Designing a nanobody against the bacterial protein HhA

The chosen site on HhA posed a problem of mixed chemistry. Its largely helical surface set leucine, isoleucine and aromatic side chains among acidic and basic ones, so a binder had to cover nonpolar groups while leaving nearby polar groups with partners or access to water.

The target sequence was: MIHLFSAGIKMAKTKQEWLYQLRRCSSVNTLEKIIHKNRDSLLNSERESFNSAADHRLAELITGKLYDRIPKEIWKYVR

The starting nanobody, 124 residues long, was: QVQLVESGGGLVQAGDSLRLACAASGIDASRYSMGWFRQAPGKEREYIARISRSGEYAYYADSVKGRYTISRDNAKNTAYLQMNSLKPEDTANYYCAAARRLFVGTSESYYDYWGQGTQVTVSS

Predicted structure:
Amino acid sequence: MIHLFSAGIKMAKTKQEWLYQLRRCSSVNTLEKIIHKNRDSLLNSERESFNSAADHRLAELITGKLYDRIPKEIWKYVR
Amino acid sequence: QVQLVESGGGLVQAGDSLRLACAASGIDASRYSMGWFRQAPGKEREYIARISRSGEYAYYADSVKGRYTISRDNAKNTAYLQMNSLKPEDTANYYCAAARRLFVGTSESYYDYWGQGTQVTVSS
Repeated sequence: MIHLFSAGIKMAKTKQEWLYQLRRCSSVNTLEKIIHKNRDSLLNSERESFNSAADHRLAELITGKLYDRIPKEIWKYVR
Repeated sequence: QVQLVESGGGLVQAGDSLRLACAASGIDASRYSMGWFRQAPGKEREYIARISRSGEYAYYADSVKGRYTISRDNAKNTAYLQMNSLKPEDTANYYCAAARRLFVGTSESYYDYWGQGTQVTVSS
């Protein structure tokens, strides 16, 4: 339940905002830790954005390249 | 060709322990989350446990929490399920599964590769 008077009202992050944060990870193990730590704190509205960003970052770590869009053939290694 | 082969099943008495192993070939298992499911006669396949790629994070269904331990040895390309304090209701065919995705839930749909199963029968 979100409290309307909280100074810390949590705003849902977009996929790109999550991806910017996740790009600080340099390894799959670190990404795994971040996923574990965030499991219970995600707003329902941001679960898909977070999962999409996590998939995107995993693809980048596996290939060693940054992408604006993950190529179709690379997605088969993630999903 | 990817294969997951379960072993270690058998017939045991209530209260006994068993250790199942899931040997992977055709993939580097360290790039996959690993899970265990089971299917009792006449029932749908049921999620039991999963373990992260590194082995650091393990998750369990409530029905087995405290009695089962999932682990992995990435050098041997193998995942394990230690089952303690077995009960007749644990009787089932036990399946190992591997998931490509890093975010993995309890649904079968997360898992890309499946073993053929190993039977565990627990008598009273």

Numbering runs sequentially along each chain, without antibody conventions. The binder met the site through its CDR2 and CDR3 loops, and each round mutated the best design so far. Every structure and outcome here was computed, and none was measured.

1. The mutations R53N/S54R changed CDR2, where R53 had lain against target L58 and both residues had hydrogen-bonded to target E32, R53 through its backbone. According to the prediction, the variant bound far worse than the starting design. No reliable pose emerged. Shortening one side chain and enlarging the other may have disturbed the fit around target E32, but their effects could not be separated.

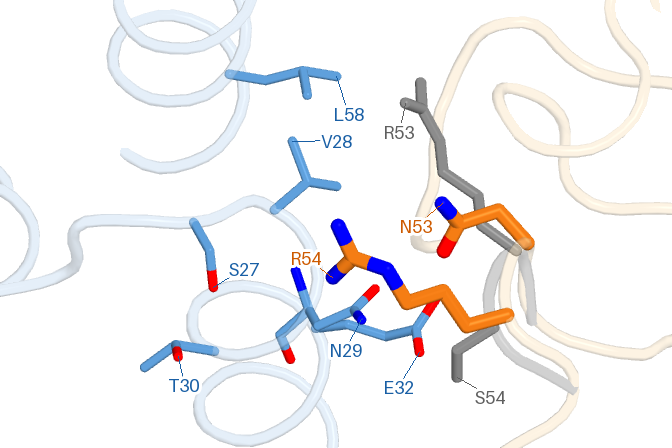
R53N/S54R is laid onto the earlier pose near target E32 and L58, with old side chains gray, new ones orange and target residues blue. Each close-up shows one of several predicted models, with close polar atoms joined by dashes; the text counts only contacts that most of the models share.

2. Y59R replaced a CDR2 tyrosine that had hydrogen-bonded to target H36 and rested against target H36 and R39. The model estimated that binding was essentially unchanged, and the mutation was not kept. The arginine gave up target H36 but formed a salt bridge with target D40, while the backbone of binder V104 bonded to target R39. These gains were perhaps offset by the lost bond and by repulsion between the new arginine and target R39.

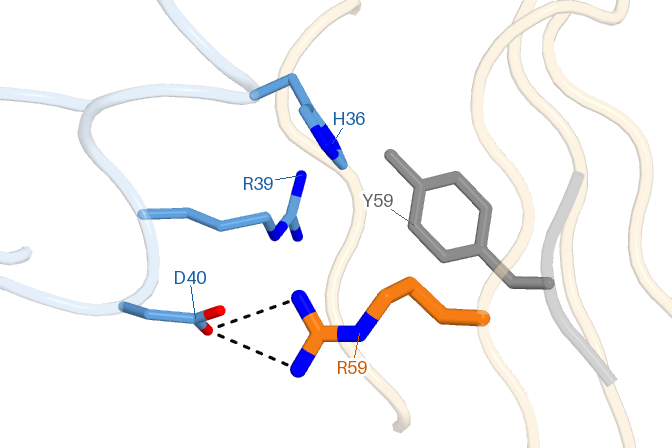
Y59R is shown with target H36, R39 and D40.

3. R31Y/S52D combined a change in CDR1, where R31 had made no consistent contact, with one in CDR2, where S52 had hydrogen-bonded to target E32. Here predicted binding fell sharply, and the model could not place the binder with confidence. An aspartate beside the target's glutamate would be expected to repel it, although the tyrosine may also have contributed.

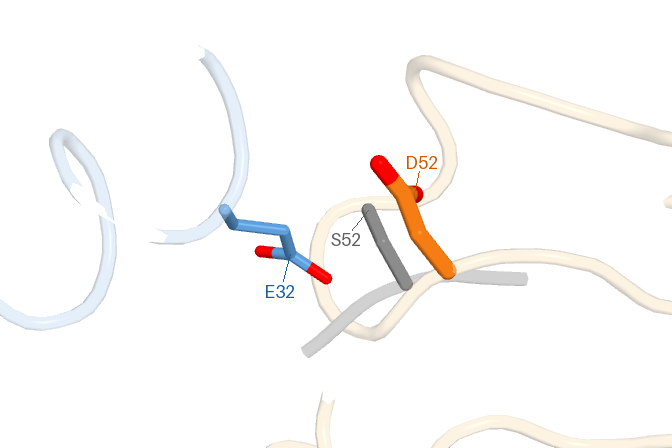
S52D is shown with target E32.

4. F103N exchanged a CDR3 ring that had lain against target I35 and N51 for a small amide. Relative to the starting design, predicted affinity was raised, and this variant became the best design so far. The asparagine still touched target I35 and added a hydrogen bond to target N51, although binder R100 lost its bond to the backbone of target R79. The amide probably suited this partly polar spot because it could pair with another amide, as phenylalanine could not.

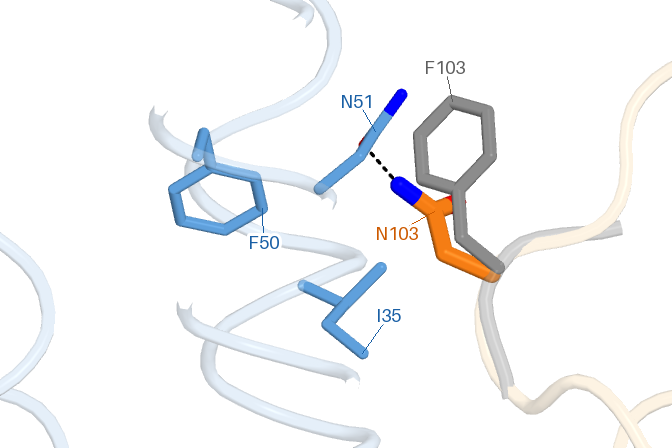
F103N is shown with target I35, F50 and N51.

5. S52P/S54T altered the CDR2 serines, both hydrogen-bonded to target E32. Introducing the pair greatly lowered predicted affinity and left no dependable pose. Proline lacks a hydroxyl and constrains the backbone, while threonine adds a branch. Either might have distorted the loop.

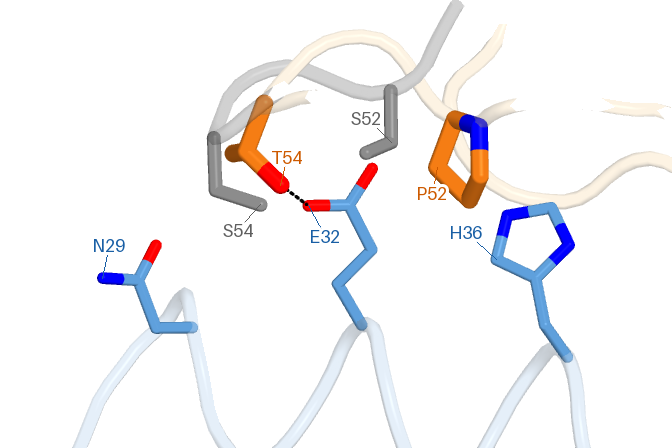
S52P/S54T is shown with target N29, E32 and H36.

6. R100W replaced a CDR3 arginine that had touched target Y77, V78 and R79 and bonded to the backbone of target K76. According to the prediction, the variant bound better than the best design so far, and W100 was carried forward with N103. The indole lay against target D55, L58, I62, W75, V78 and R79 and hydrogen-bonded to the backbone of V78. It likely helped by covering a broad nonpolar patch while still donating a hydrogen bond, and by removing a positive charge near target R79.

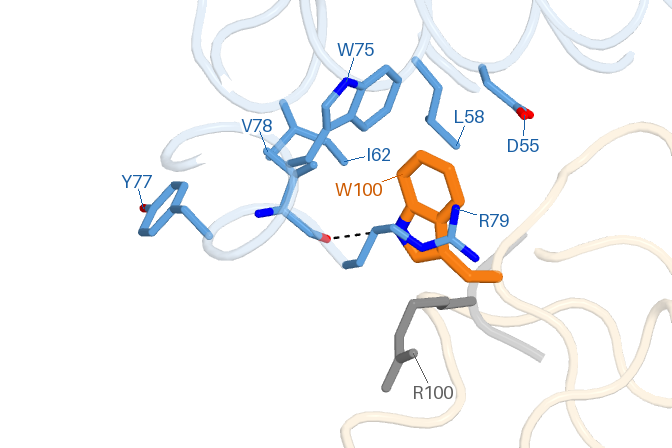
R100W is shown with target D55, L58, I62, W75, Y77, V78 and R79.

7. Y57R/Y59Q replaced both CDR2 tyrosines. Y57 had covered target E32, K33 and H36, and Y59 had met target H36 and R39. The model estimated that binding was severely diminished, and it found no convincing pose. Flexible polar chains may have been poor substitutes for rings along this helix, though neither mutation could be blamed individually.

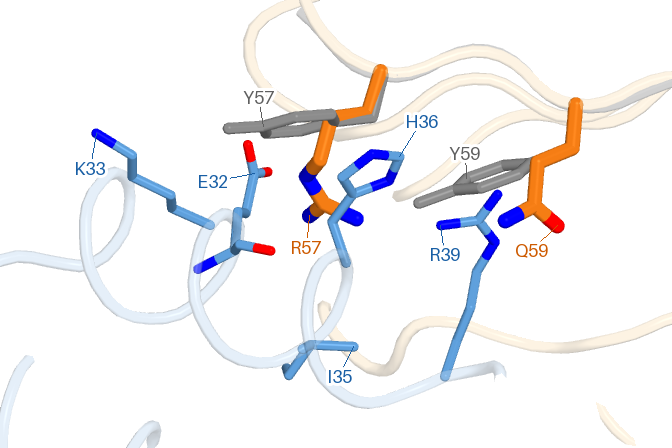
Y57R/Y59Q is laid onto the earlier pose beside target E32, K33, I35, H36 and R39.

8. R53Y changed the CDR2 arginine that had touched target L58 and bonded through its backbone to target E32. Here computed binding dropped steeply, with no trustworthy pose. Tyrosine could in principle have kept the backbone bond, so the arginine's reach, flexibility or charge near the acidic E32 probably mattered.

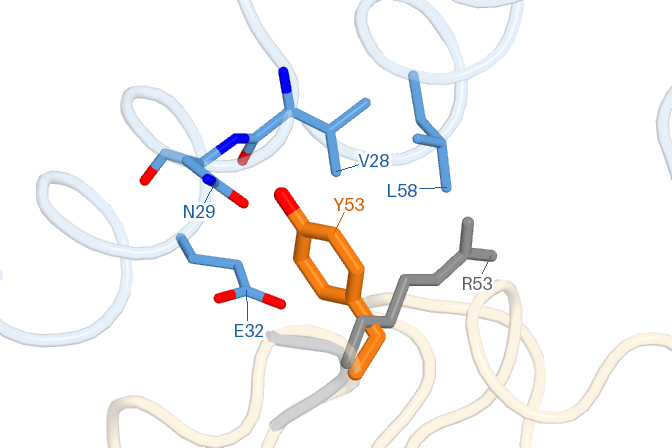
R53Y is laid onto the earlier pose near target V28, N29, E32 and L58.

9. W100V put a small branched residue in place of the indole that had spanned the patch around target L58, I62 and W75. Relative to the best design so far, predicted affinity was much lower. Valine only grazed target L58, V78 and R79, the bond to the V78 backbone vanished, and binder R53 lost contact with target L58. Nonpolar character was apparently insufficient without the size to reach across the patch.

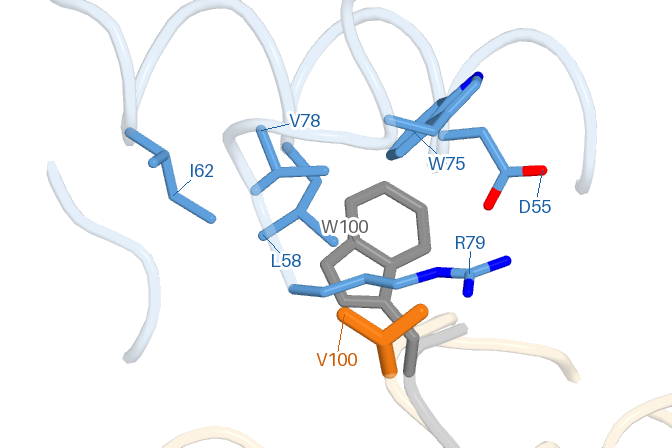
W100V is shown with target D55, L58, I62, W75, V78 and R79.

10. Y57E substituted an acid for the ring lying over target E32, K33 and H36. Introducing it lowered predicted affinity drastically, and the binder had no well-defined placement. Any attraction to target K33 was presumably outweighed by loss of the ring, and perhaps by repulsion from target E32.

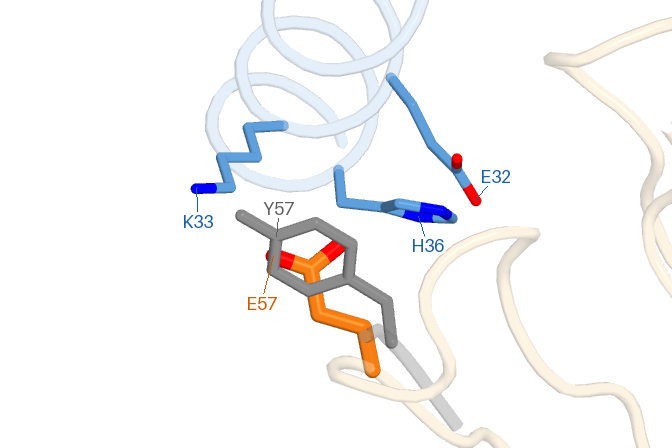
Y57E is shown with target E32, K33 and H36.

11. W100E placed a carboxylate where tryptophan had covered the nonpolar patch and touched target D55 and R79. According to the prediction, the variant bound far worse than the best design so far. The glutamate touched only target R79, without a salt bridge, and binder R101 no longer rested against target D55. As with valine, leaving the patch uncovered was the likely cost.

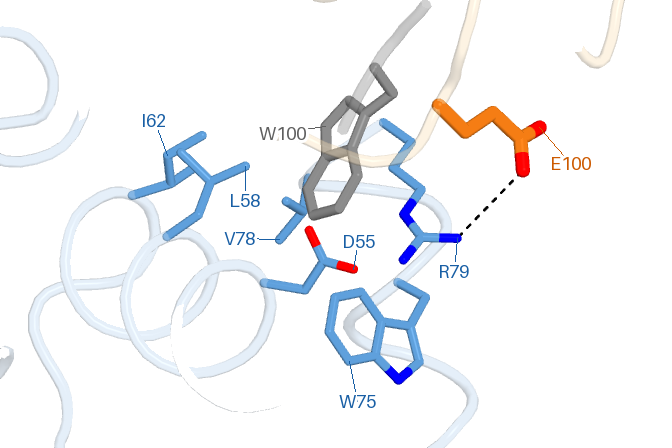
W100E is shown with target D55, L58, I62, W75, V78 and R79.

12. Y59R/L102I changed the tyrosine beside target H36 and R39 together with a CDR3 leucine nestled among target V28, L31, I35 and L58. The model estimated a large loss of binding and gave no reliable pose. Because Y59R alone had been neutral in round 2, suspicion fell on isoleucine, whose branch near the backbone might have fitted poorly. That earlier test used a different background, however, so the inference remained tentative.

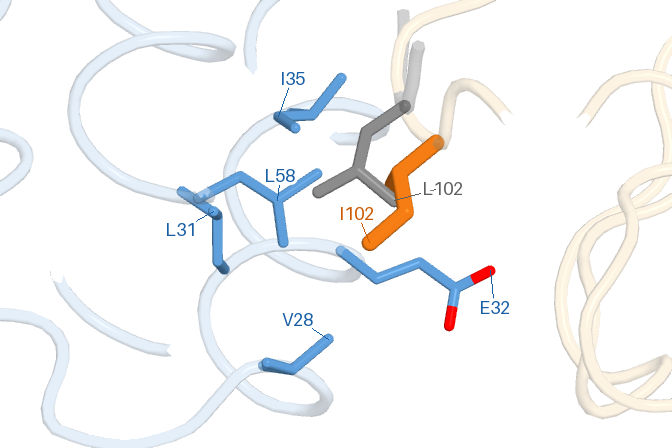
L102I is shown with target V28, L31, E32, I35 and L58.

13. Y57K put a flexible cation in place of the tyrosine against target E32, K33 and H36. Here predicted binding fell heavily, and the complex could not be modelled with confidence. Since both charges had now fared badly, the missing ring was a likelier explanation than the sign of the charge.

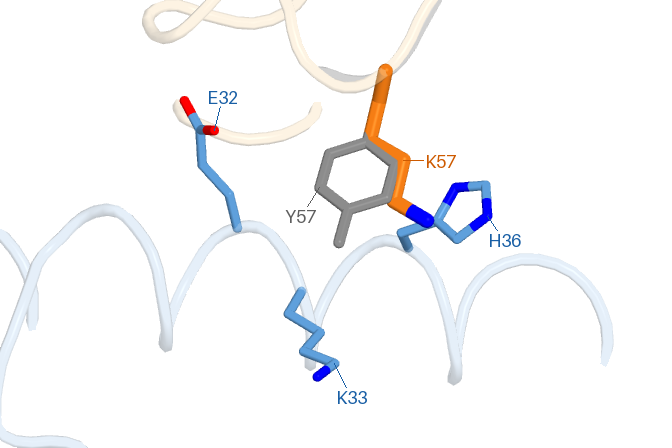
Y57K is laid onto the earlier pose beside target E32, K33 and H36.

14. W100R/N103Y replaced the tryptophan on the nonpolar patch and the asparagine that had touched target I35 and F50 and bonded to target N51. Relative to the best design so far, computed affinity was greatly reduced. The arginine reached only target V78 and R79, bonding to the latter's backbone. The tyrosine kept the asparagine's neighbors but lost its hydrogen bond. Both changes undid features gained earlier, and their shares of the loss were unknown.

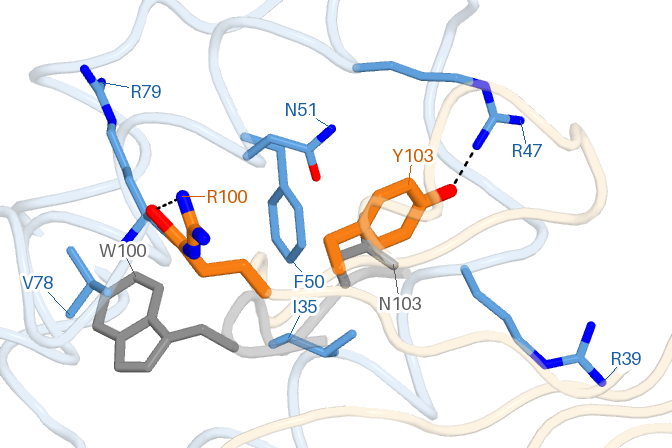
W100R/N103Y is shown with target I35, R39, R47, F50, N51, V78 and R79.

15. Y57L exchanged the ring over target E32, K33 and H36 for an aliphatic side chain. Introducing it cut predicted affinity sharply. Leucine touched only target K33, and binder S52 and S54 lost their hydrogen bonds to target E32. This suggested that the tyrosine also helped to seat the rest of CDR2.

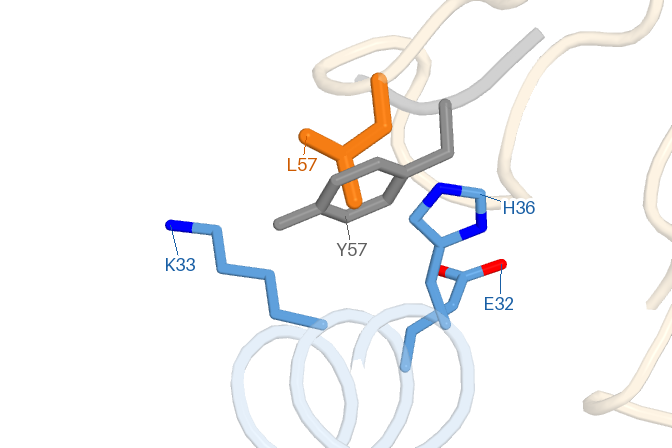
Y57L is shown with target E32, K33 and H36.

16. Y57H offered a smaller, more polar ring to the same target residues, E32, K33 and H36. According to the prediction, the variant bound much worse than the best design so far. Histidine retained target E32 and H36 but missed K33, and the backbone of binder S54 lost its bond to target E32. Every replacement at this position was consistent with a need for tyrosine's broad aromatic surface.

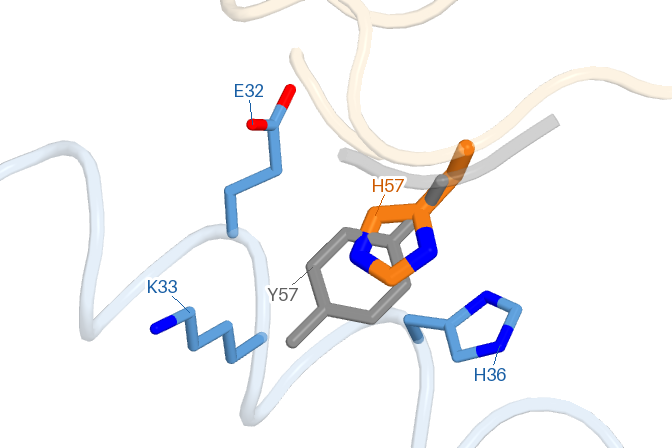
Y57H is shown with target E32, K33 and H36.

17. S52T/A99I enlarged the CDR2 serine bonded to target E32 and a CDR3 alanine with no consistent target contact. The model estimated that binding was boosted, and both mutations were kept. Threonine rested against target E32 without the hydrogen bond, and isoleucine made no steady contact. Elsewhere, binder D112 gained a salt bridge with target R79 and the backbone of binder N103 bonded to target N51, while a few nonpolar contacts lapsed. A small shift of the loops was plausible, but the contacts did not reveal which mutation was responsible.

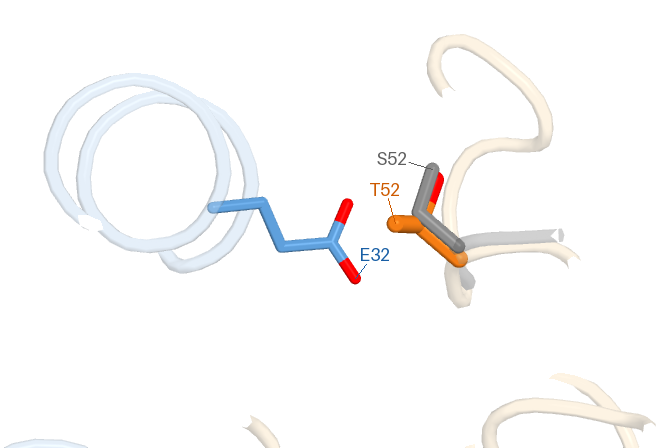
S52T is shown with target E32.

The best design overall carried S52T/A99I/R100W/F103N. It had a confidently modelled interface and was predicted to bind far better than the starting nanobody.

Its sequence was: QVQLVESGGGLVQAGDSLRLACAASGIDASRYSMGWFRQAPGKEREYIARITRSGEYAYYADSVKGRYTISRDNAKNTAYLQMNSLKPEDTANYYCAAIWRLNVGTSESYYDYWGQGTQVTVSS

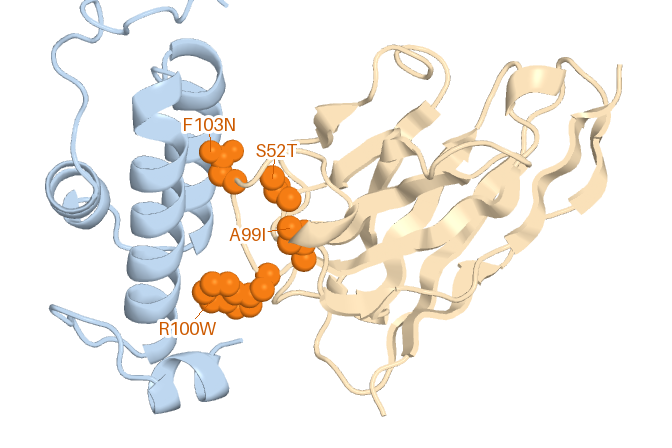
The final complex is shown with the target pale blue, the binder pale orange and side chains that differ from the start as orange spheres.

In CDR3, the predictions favored tryptophan at position 100, large enough to cover target L58, I62 and W75 while bonding to the backbone of target V78. At 103 they favored asparagine, which paired with target N51. Between these, the preferred design kept R101 in a salt bridge with target D55 and L102 against target L31, I35 and L58, although neither was varied alone.

In CDR2, the predictions favored tyrosine at 57 against target K33 and H36, arginine at 53, and small hydroxyl-bearing residues at 52 and 54 around target E32, with the evidence for the last two coming only from paired mutations. Position 59 tolerated arginine in the starting design, without benefit. The changes to avoid were smaller or charged residues at 100, aliphatic, charged or smaller-ring replacements at 57, and tyrosine at 53. On these predictions, HhA called for broad aromatic surfaces at selected positions, with well-placed hydrogen-bonding groups beside them.